The target is 5-formyltetrahydrofolate cyclo-ligase, a folate-metabolism enzyme from Bacillota. The site combines an acidic and hydrophobic helical face with neighbouring strands and loops, and the binder is a nanobody.

Target sequence: MDKFEARRAARAAQSKMSERERKQADEAISAYVLALAECVEGAVCLYSPLEDEADVSAATRELIAAGRKVFLPVMREGGIKLVQVGARSRFKSGAYGILEPQGEEVAPRDADIALCITPLVAFTSRGGRVGRGKGCYDAFFAQCPCLRAGAAYACRYVRGVRLEAHDVPLDAVITQNGILKAEEIE

Starting nanobody: QVQLVETGGGLVQTGGSLRLSCKASGRTDVILMMGWFRQAPGKERDFVAKIQVFRGVETYADSVKGRFTISRDNASNMVYLLMNNLKPEDTAVYYCAAKANVKGLLSRLSGFDYWGQGTQVTVSS

Structure prediction before any mutation:
Amino acid sequence: MDKFEARRAARAAQSKMSERERKQADEAISAYVLALAECVEGAVCLYSPLEDEADVSAATRELIAAGRKVFLPVMREGGIKLVQVGARSRFKSGAYGILEPQGEEVAPRDADIALCITPLVAFTSRGGRVGRGKGCYDAFFAQCPCLRAGAAYACRYVRGVRLEAHDVPLDAVITQNGILKAEEIE
Amino acid sequence: QVQLVETGGGLVQTGGSLRLSCKASGRTDVILMMGWFRQAPGKERDFVAKIQVFRGVETYADSVKGRFTISRDNASNMVYLLMNNLKPEDTAVYYCAAKANVKGLLSRLSGFDYWGQGTQVTVSS
């Protein structure tokens, strides 16, 4: 199965989730994000969720409240830049419809990120990541040797997806059912 | 539910070496981090070393850096603490600990969920 087919299959599977199921999954995913963050010292990069992505906003708020250094991505022509966020951060609509924090923008290599929580369109065996097809996170990971964890609803798993050499695998995938170690995903 | 059992404690001379072992059993698939702590008589429990499951990143207390090595064997679900150049102040009960992937209330940073019963290490002059 190619990545285009995987994205379609994952979208179809998610369309079957009720609003209640999504809300419960979002809460569980944030709790597991926090559990993983406790195992990793240093700055954490999360994301501003799109409508169809797992909503990790609760984890972002809790990490900030705990005094953790937290970054969110902003989309720029040269790739992803990062903005450190706090309780009083302001946001505006940016490229690709993503809510982006206002503030000083830094290159990923300068933010000293220890853990990155990335959105997924689909995931496959051994932590294979399928994104939206823009290559932004693959370029980001080239600059930032961090622990890579994807956040997604469990139904975004798609078996047998063909990946390319430049596709950077995850170390973990977080779903409402727990933290999956990439090497254990079939 | 995770069970942790320490072995390898004992009496050793100053300057000597000892290797502690910790066997994890039960739901070992949920373990994210393992570590060692120690408690000397009349003192609070102190951090010694920890190791991440994902990337194997090791962290040590300043008092043991360069003398102690933590390691993990995935196949056997074992974590080890190799202690070299032991000093009388290393005398303590050593505890194995694990942080697991648990749901529920949000955790505080630096929490460990499971603990062993401990093994005594005594360093004589």

Numbering is sequential along each chain, rather than by an antibody scheme. All structures and outcomes here are computed predictions, untested by experiment. Each round edits the reference, the best design so far, which is initially the starting nanobody.

## Round 1: positions 29, 101 and 103

Q: Binder Asp29 hydrogen-bonds through its backbone to target Lys181. Binder Asn101 contacts target Tyr32 and hydrogen-bonds to the Ile179 backbone, while binder Lys103 also rests on Tyr32. What do D29K, N101H and K103F do?

A: Predicted binding is much weaker, and no reliable pose emerges. Putting a positive charge near target Lys181 or crowding Tyr32 could be responsible, but the edits cannot be separated.

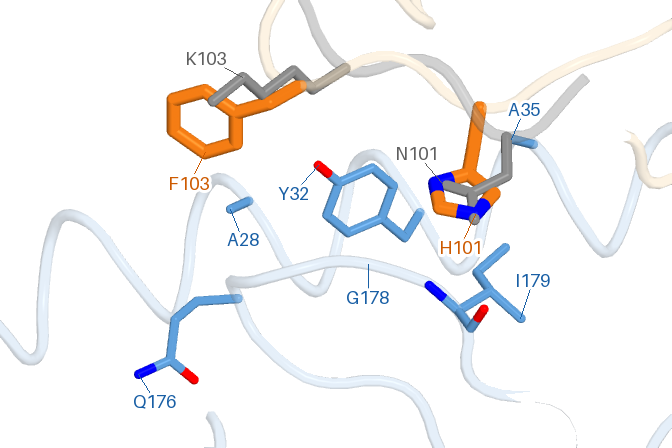
N101H and K103F near target Tyr32 and Ile179, with old side chains gray, new ones orange and target residues blue. Throughout, dashed lines are the polar contacts of just the one model drawn; the text follows the consensus of the predictions, so the two can differ.

## Round 2: positions 32, 101 and 106

Q: Binder Leu32, in CDR1, sits against target Cys39 and Ile179, binder Asn101 bonds to Ile179, and binder Leu106 has no lasting contact. How do L32Y, N101I and L106V fare?

A: Computed binding goes down sharply, leaving the pose uncertain. Tyrosine may be too bulky, and isoleucine lacks asparagine's hydrogen-bonding amide, though neither is tested alone.

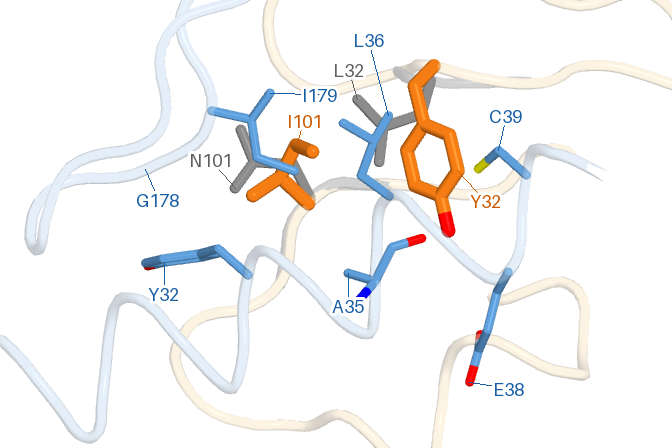
N101I and L32Y, overlaid on the earlier pose, near target Tyr32, Cys39 and Ile179.

## Round 3: positions 101, 102 and 110

Q: In CDR3, Asn101 holds target Ile179, Val102 grazes target Tyr32 and Ala35, and Ser110 brushes target Glu38. What follows from N101T, V102D and S110T?

A: They are predicted to be tolerated, without gain. Binder Thr101 keeps the packing but not the hydrogen bond, and the other new residues make no lasting contact. That bond therefore seems dispensable, at least in this combination.

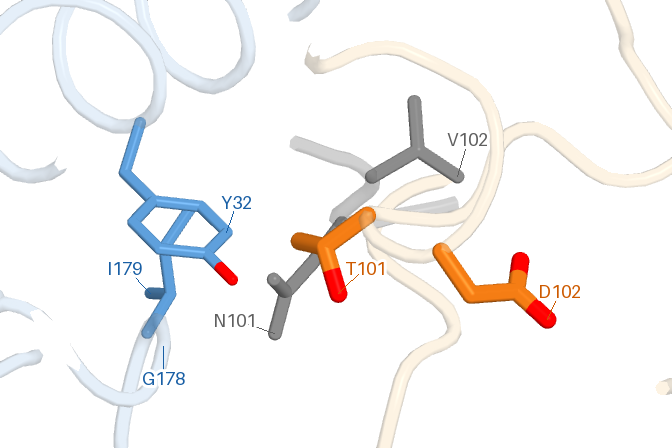
N101T and V102D beside target Tyr32, Gly178 and Ile179.

## Round 4: position 99

Q: Binder Lys99, in CDR3, lies across target Ala35, Glu38 and Cys39, forming a salt bridge with Glu38. What does K99H do?

A: This edit is predicted to be severely damaging, and the model finds no dependable pose. Histidine is shorter and mostly uncharged, so it probably cannot replace the salt bridge.

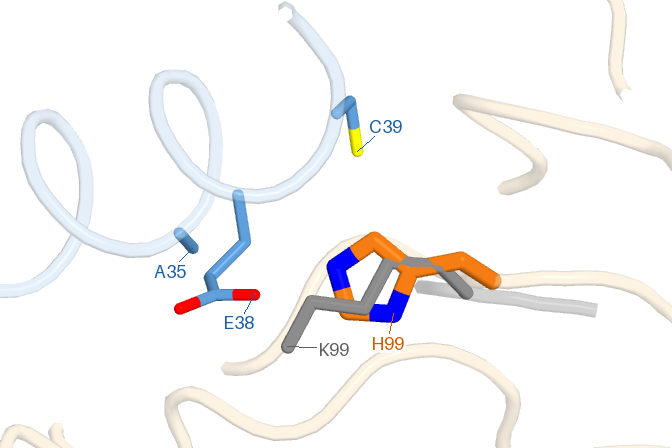
K99H beside target Ala35, Glu38 and Cys39.

## Round 5: position 32

Q: Binder Leu32 meets target Cys39 and Ile179. How does L32T compare?

A: The variant is predicted to bind far more weakly, with no trustworthy placement. A smaller, polar side chain likely covers this hydrophobic patch poorly.

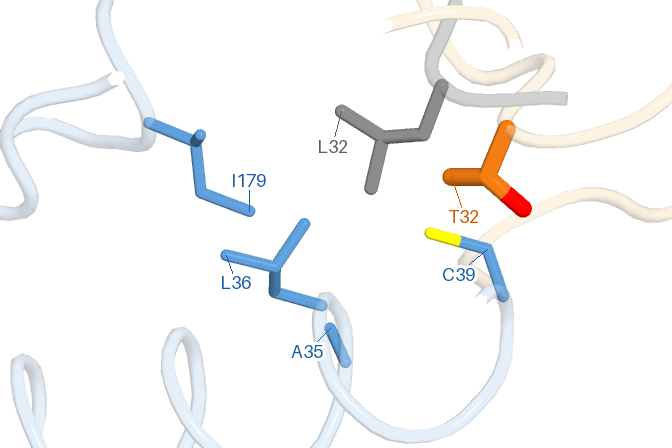
L32T near target Cys39 and Ile179.

## Round 6: positions 32, 104 and 106

Q: Binder Leu32 touches target Cys39 and Ile179, binder Gly104 skims target Ala31, and binder Leu106 has no regular partner. What about L32I, G104S and L106R?

A: Computed binding is about level. Binder Ile32 keeps Cys39 but releases Ile179, Ser104 only grazes the target, and Arg106 stays unengaged. Isoleucine preserves leucine's size and hydrophobicity, which may be what matters.

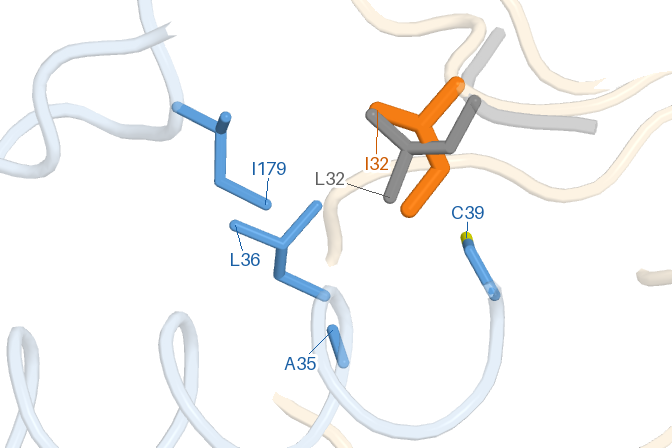
L32I near target Cys39 and Ile179.

## Round 7: positions 28, 31 and 106

Q: Binder Thr28 brushes target Lys181, binder Ile31 hydrogen-bonds to it through the backbone, and binder Leu106 lacks stable contacts. What comes of T28F, I31L and L106F?

A: The variant badly underperforms in silico, and its pose is unresolved. The contacts do not explain this, since leucine offers the same backbone and the other positions contribute little.

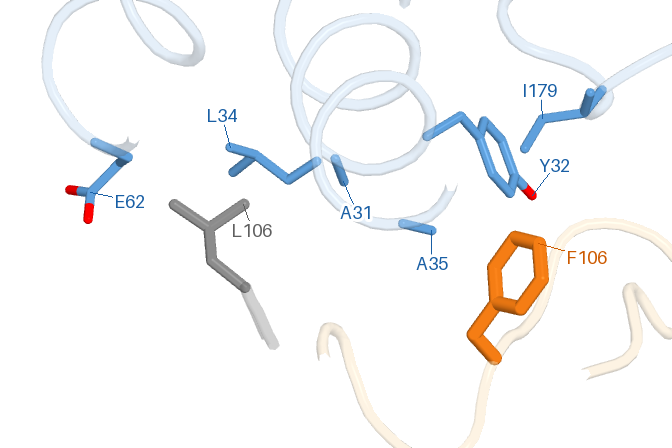
L106F, overlaid on the earlier pose, near target Ala31, Tyr32, Leu34 and Ala35.

## Round 8: positions 32, 53 and 54

Q: Binder Leu32 covers target Cys39 and Ile179. In CDR2, Val53 touches target Lys181, and Phe54 nestles among target Leu36, Leu147, Asp171, Ala172 and Lys181. What happens with L32G, V53P and F54L?

A: Predicted binding is far weaker, with no convincing pose. Glycine and leucine both shrink the hydrophobic surface and proline may distort the loop, so any of them could contribute.

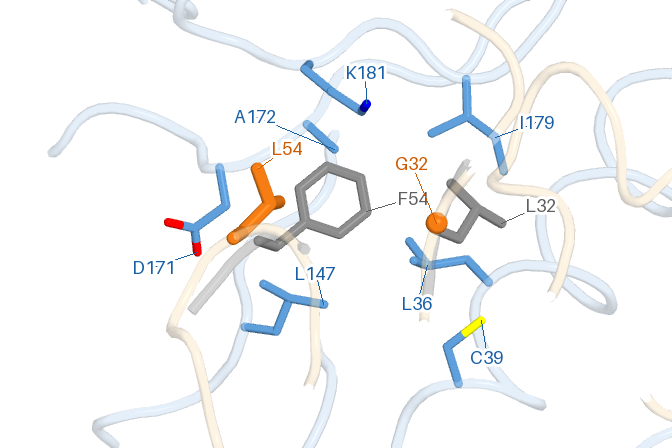
F54L and L32G, overlaid on the earlier pose, near target Leu36, Cys39, Leu147 and Ile179.

## Round 9: position 106

Q: Binder Leu106 has no persistent contact with the target. What does L106I do alone?

A: Computed binding hardly moves. Binder Ile106 is equally unengaged, which probably explains the indifference.

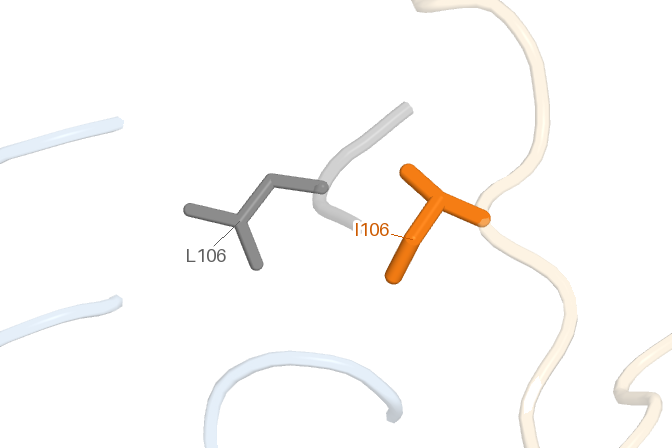
L106I, with the old binder overlaid on the new pose and no target residue close enough to draw.

## Round 10: positions 102, 106 and 109

Q: Binder Val102 skims target Tyr32 and Ala35, binder Leu106 lacks a partner, and binder Leu109 grazes target Glu38. How do V102M, L106G and L109S perform?

A: The variant matches the reference in silico. None of the new residues holds a contact, suggesting these CDR3 side chains contribute little in this pose.

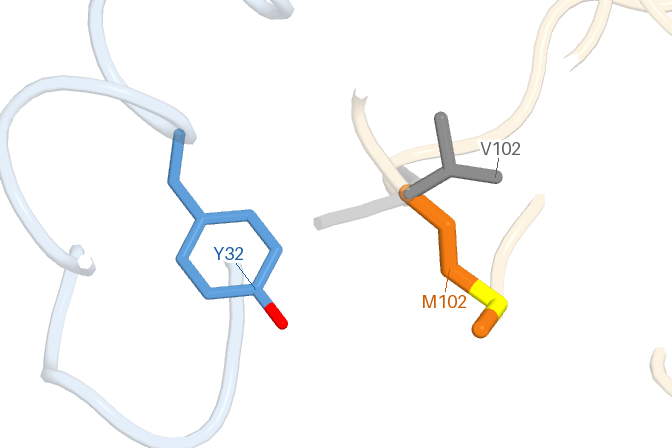
V102M near target Tyr32.

## Round 11: positions 55, 107 and 110

Q: Binder Arg55 salt-bridges target Asp171, rests on Leu147 and hydrogen-bonds to the Cys146 backbone, close to the like-charged Arg148. Binder Ser107 and Ser110 both brush target Glu38. What do R55K, S107R and S110R bring?

A: Computed binding goes up, and this becomes the reference. Binder Lys55 retains arginine's contacts, Arg107 reaches target Glu62, and the backbones of Arg110 and Gly111 bond to target Glu38. Binder Gln52 loses its hydrogen bond to target Cys39. Extra positive charge plausibly suits this acidic patch, though no single edit can be credited.

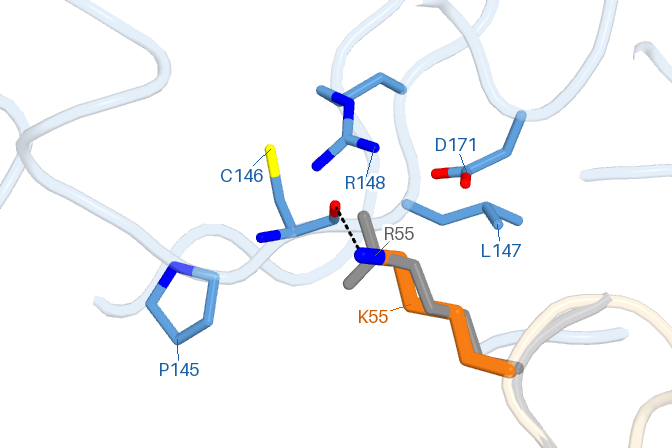
R55K beside target Cys146, Leu147, Arg148 and Asp171.

## Round 12: position 32

Q: Binder Leu32 still lies against target Cys39 and Ile179. What is the effect of L32F?

A: The variant is predicted to bind more weakly. Binder Phe32 keeps those contacts and adds target Ala35, so more contact is not necessarily better. The rigid ring may fit less comfortably than a branched aliphatic chain.

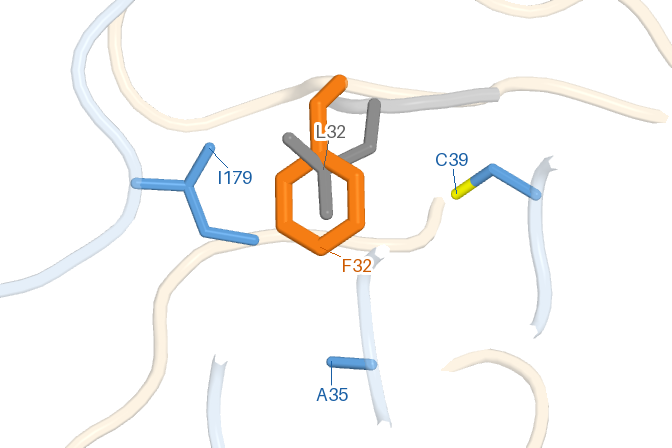
L32F against target Ala35, Cys39 and Ile179.

## Round 13: positions 32, 52 and 106

Q: Binder Leu32 contacts target Cys39 and Ile179, and binder Gln52 only grazes target Cys39, Val40 and Leu147. In this reference, binder Leu106 rests on target Ala28 and Ala31. What about L32I, Q52V and L106I?

A: The combination outperforms the reference in silico and replaces it. Binder Val52 settles against target Cys39 and Leu147, Ile32 keeps Cys39, and Ile106 meets target Leu34. Binder Lys50 gains a hydrogen bond to the target Glu38 backbone, while Lys55 and Arg110 lose theirs to Cys146 and Glu38. Hydrophobic packing by valine is an appealing explanation, but Q52V is never isolated.

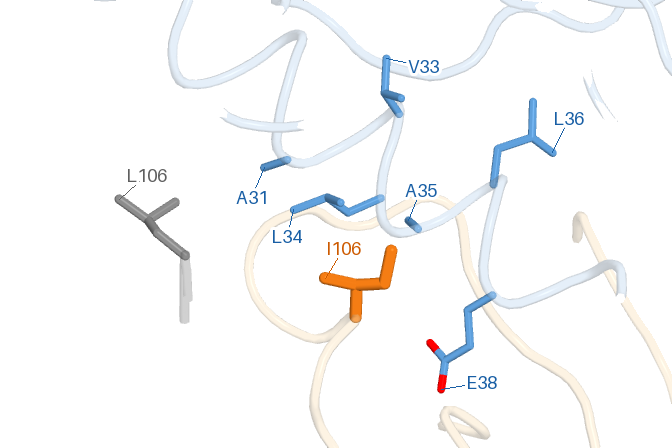
L106I near target Ala31, Leu34 and Ala35, with the old binder overlaid on the new pose.

## Round 14: position 103

Q: Binder Lys103 now lies on target Ala28 and Tyr32. What does K103L change?

A: Predicted binding is stronger, so the edit is carried forward. Binder Leu103 keeps the same partners, and Ile106 gains target Tyr32. Leucine probably suits this nonpolar helix face better than a charged side chain does.

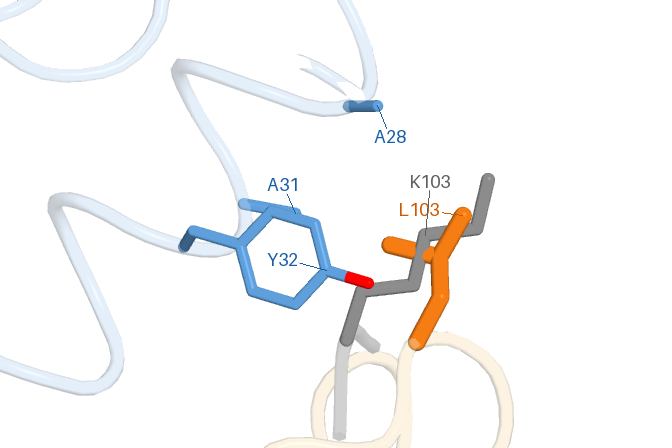
K103L beside target Ala28, Ala31 and Tyr32.

## Round 15: positions 103, 107 and 111

Q: Binder Leu103 covers target Ala28 and Tyr32, binder Arg107 now just skims target Glu27 and Ala28, and the binder's Gly111 backbone bonds to target Glu38. How do L103T, R107H and G111K fare?

A: Computed binding goes down steeply. Binder Thr103 keeps only Tyr32, His107 disengages, and Lys111 loses the hydrogen bond. Binder Lys99 and Ile106 also shed packing, suggesting that CDR3 loosens broadly, though the responsible edit is unclear.

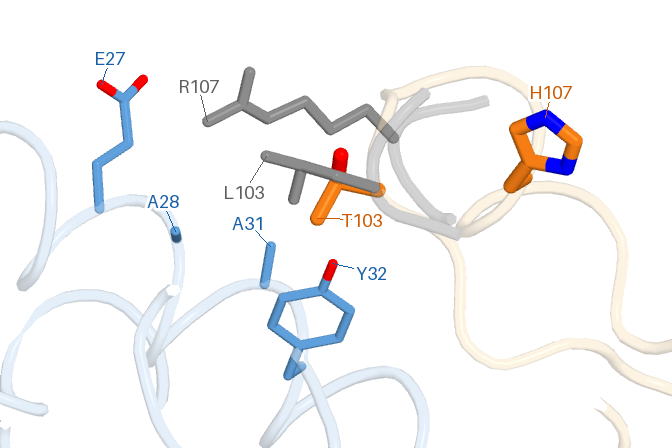
L103T and R107H near target Glu27, Ala28 and Tyr32.

## What this target wants

The best design is the round 14 variant, carrying L32I, Q52V, R55K, K103L, L106I, S107R and S110R. Its modelled interface is confident, and its predicted binding is far stronger than at the start.

Final nanobody: QVQLVETGGGLVQTGGSLRLSCKASGRTDVIIMMGWFRQAPGKERDFVAKIVVFKGVETYADSVKGRFTISRDNASNMVYLLMNNLKPEDTAVYYCAAKANVLGLIRRLRGFDYWGQGTQVTVSS

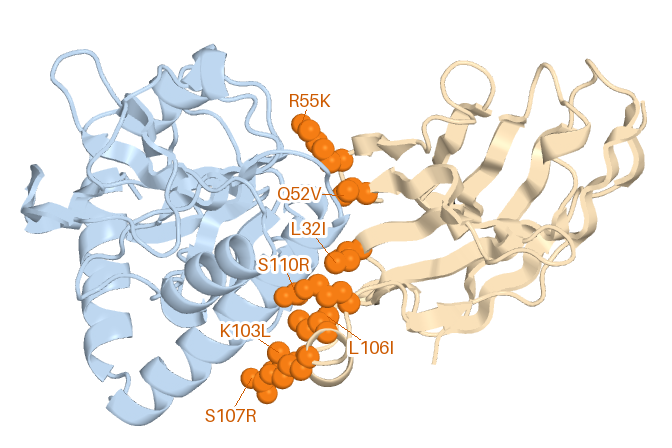
The final complex, with the target pale blue, the binder pale orange and side chains that differ from the start as orange spheres.

The predictions favor hydrophobic packing flanked by positive charge. On the binder, that means leucine or isoleucine at position 32 against target Cys39, and leucine at 103 against target Ala28 and Tyr32. Binder Val52 and Phe54 cover the patch around target Leu147, and Ile106 lies along the helix, although their individual benefits are not established.

Among the charges, binder Lys99 paired with target Glu38 has the clearest support. The final model also pairs binder Lys50 with target Glu41, Lys55 with Asp171, and Arg110 with Glu62. Hydrogen bonds run from the backbones of binder Asp29 and Ile31 to target Lys181, from binder Asn101 to target Ile179, and from the binder's Gly111 backbone to target Glu38.

The predictions argue against histidine at binder position 99 and against small polar or aromatic residues at 32. More tentatively, they discourage shrinking Phe54 or Leu103, or replacing Gly111.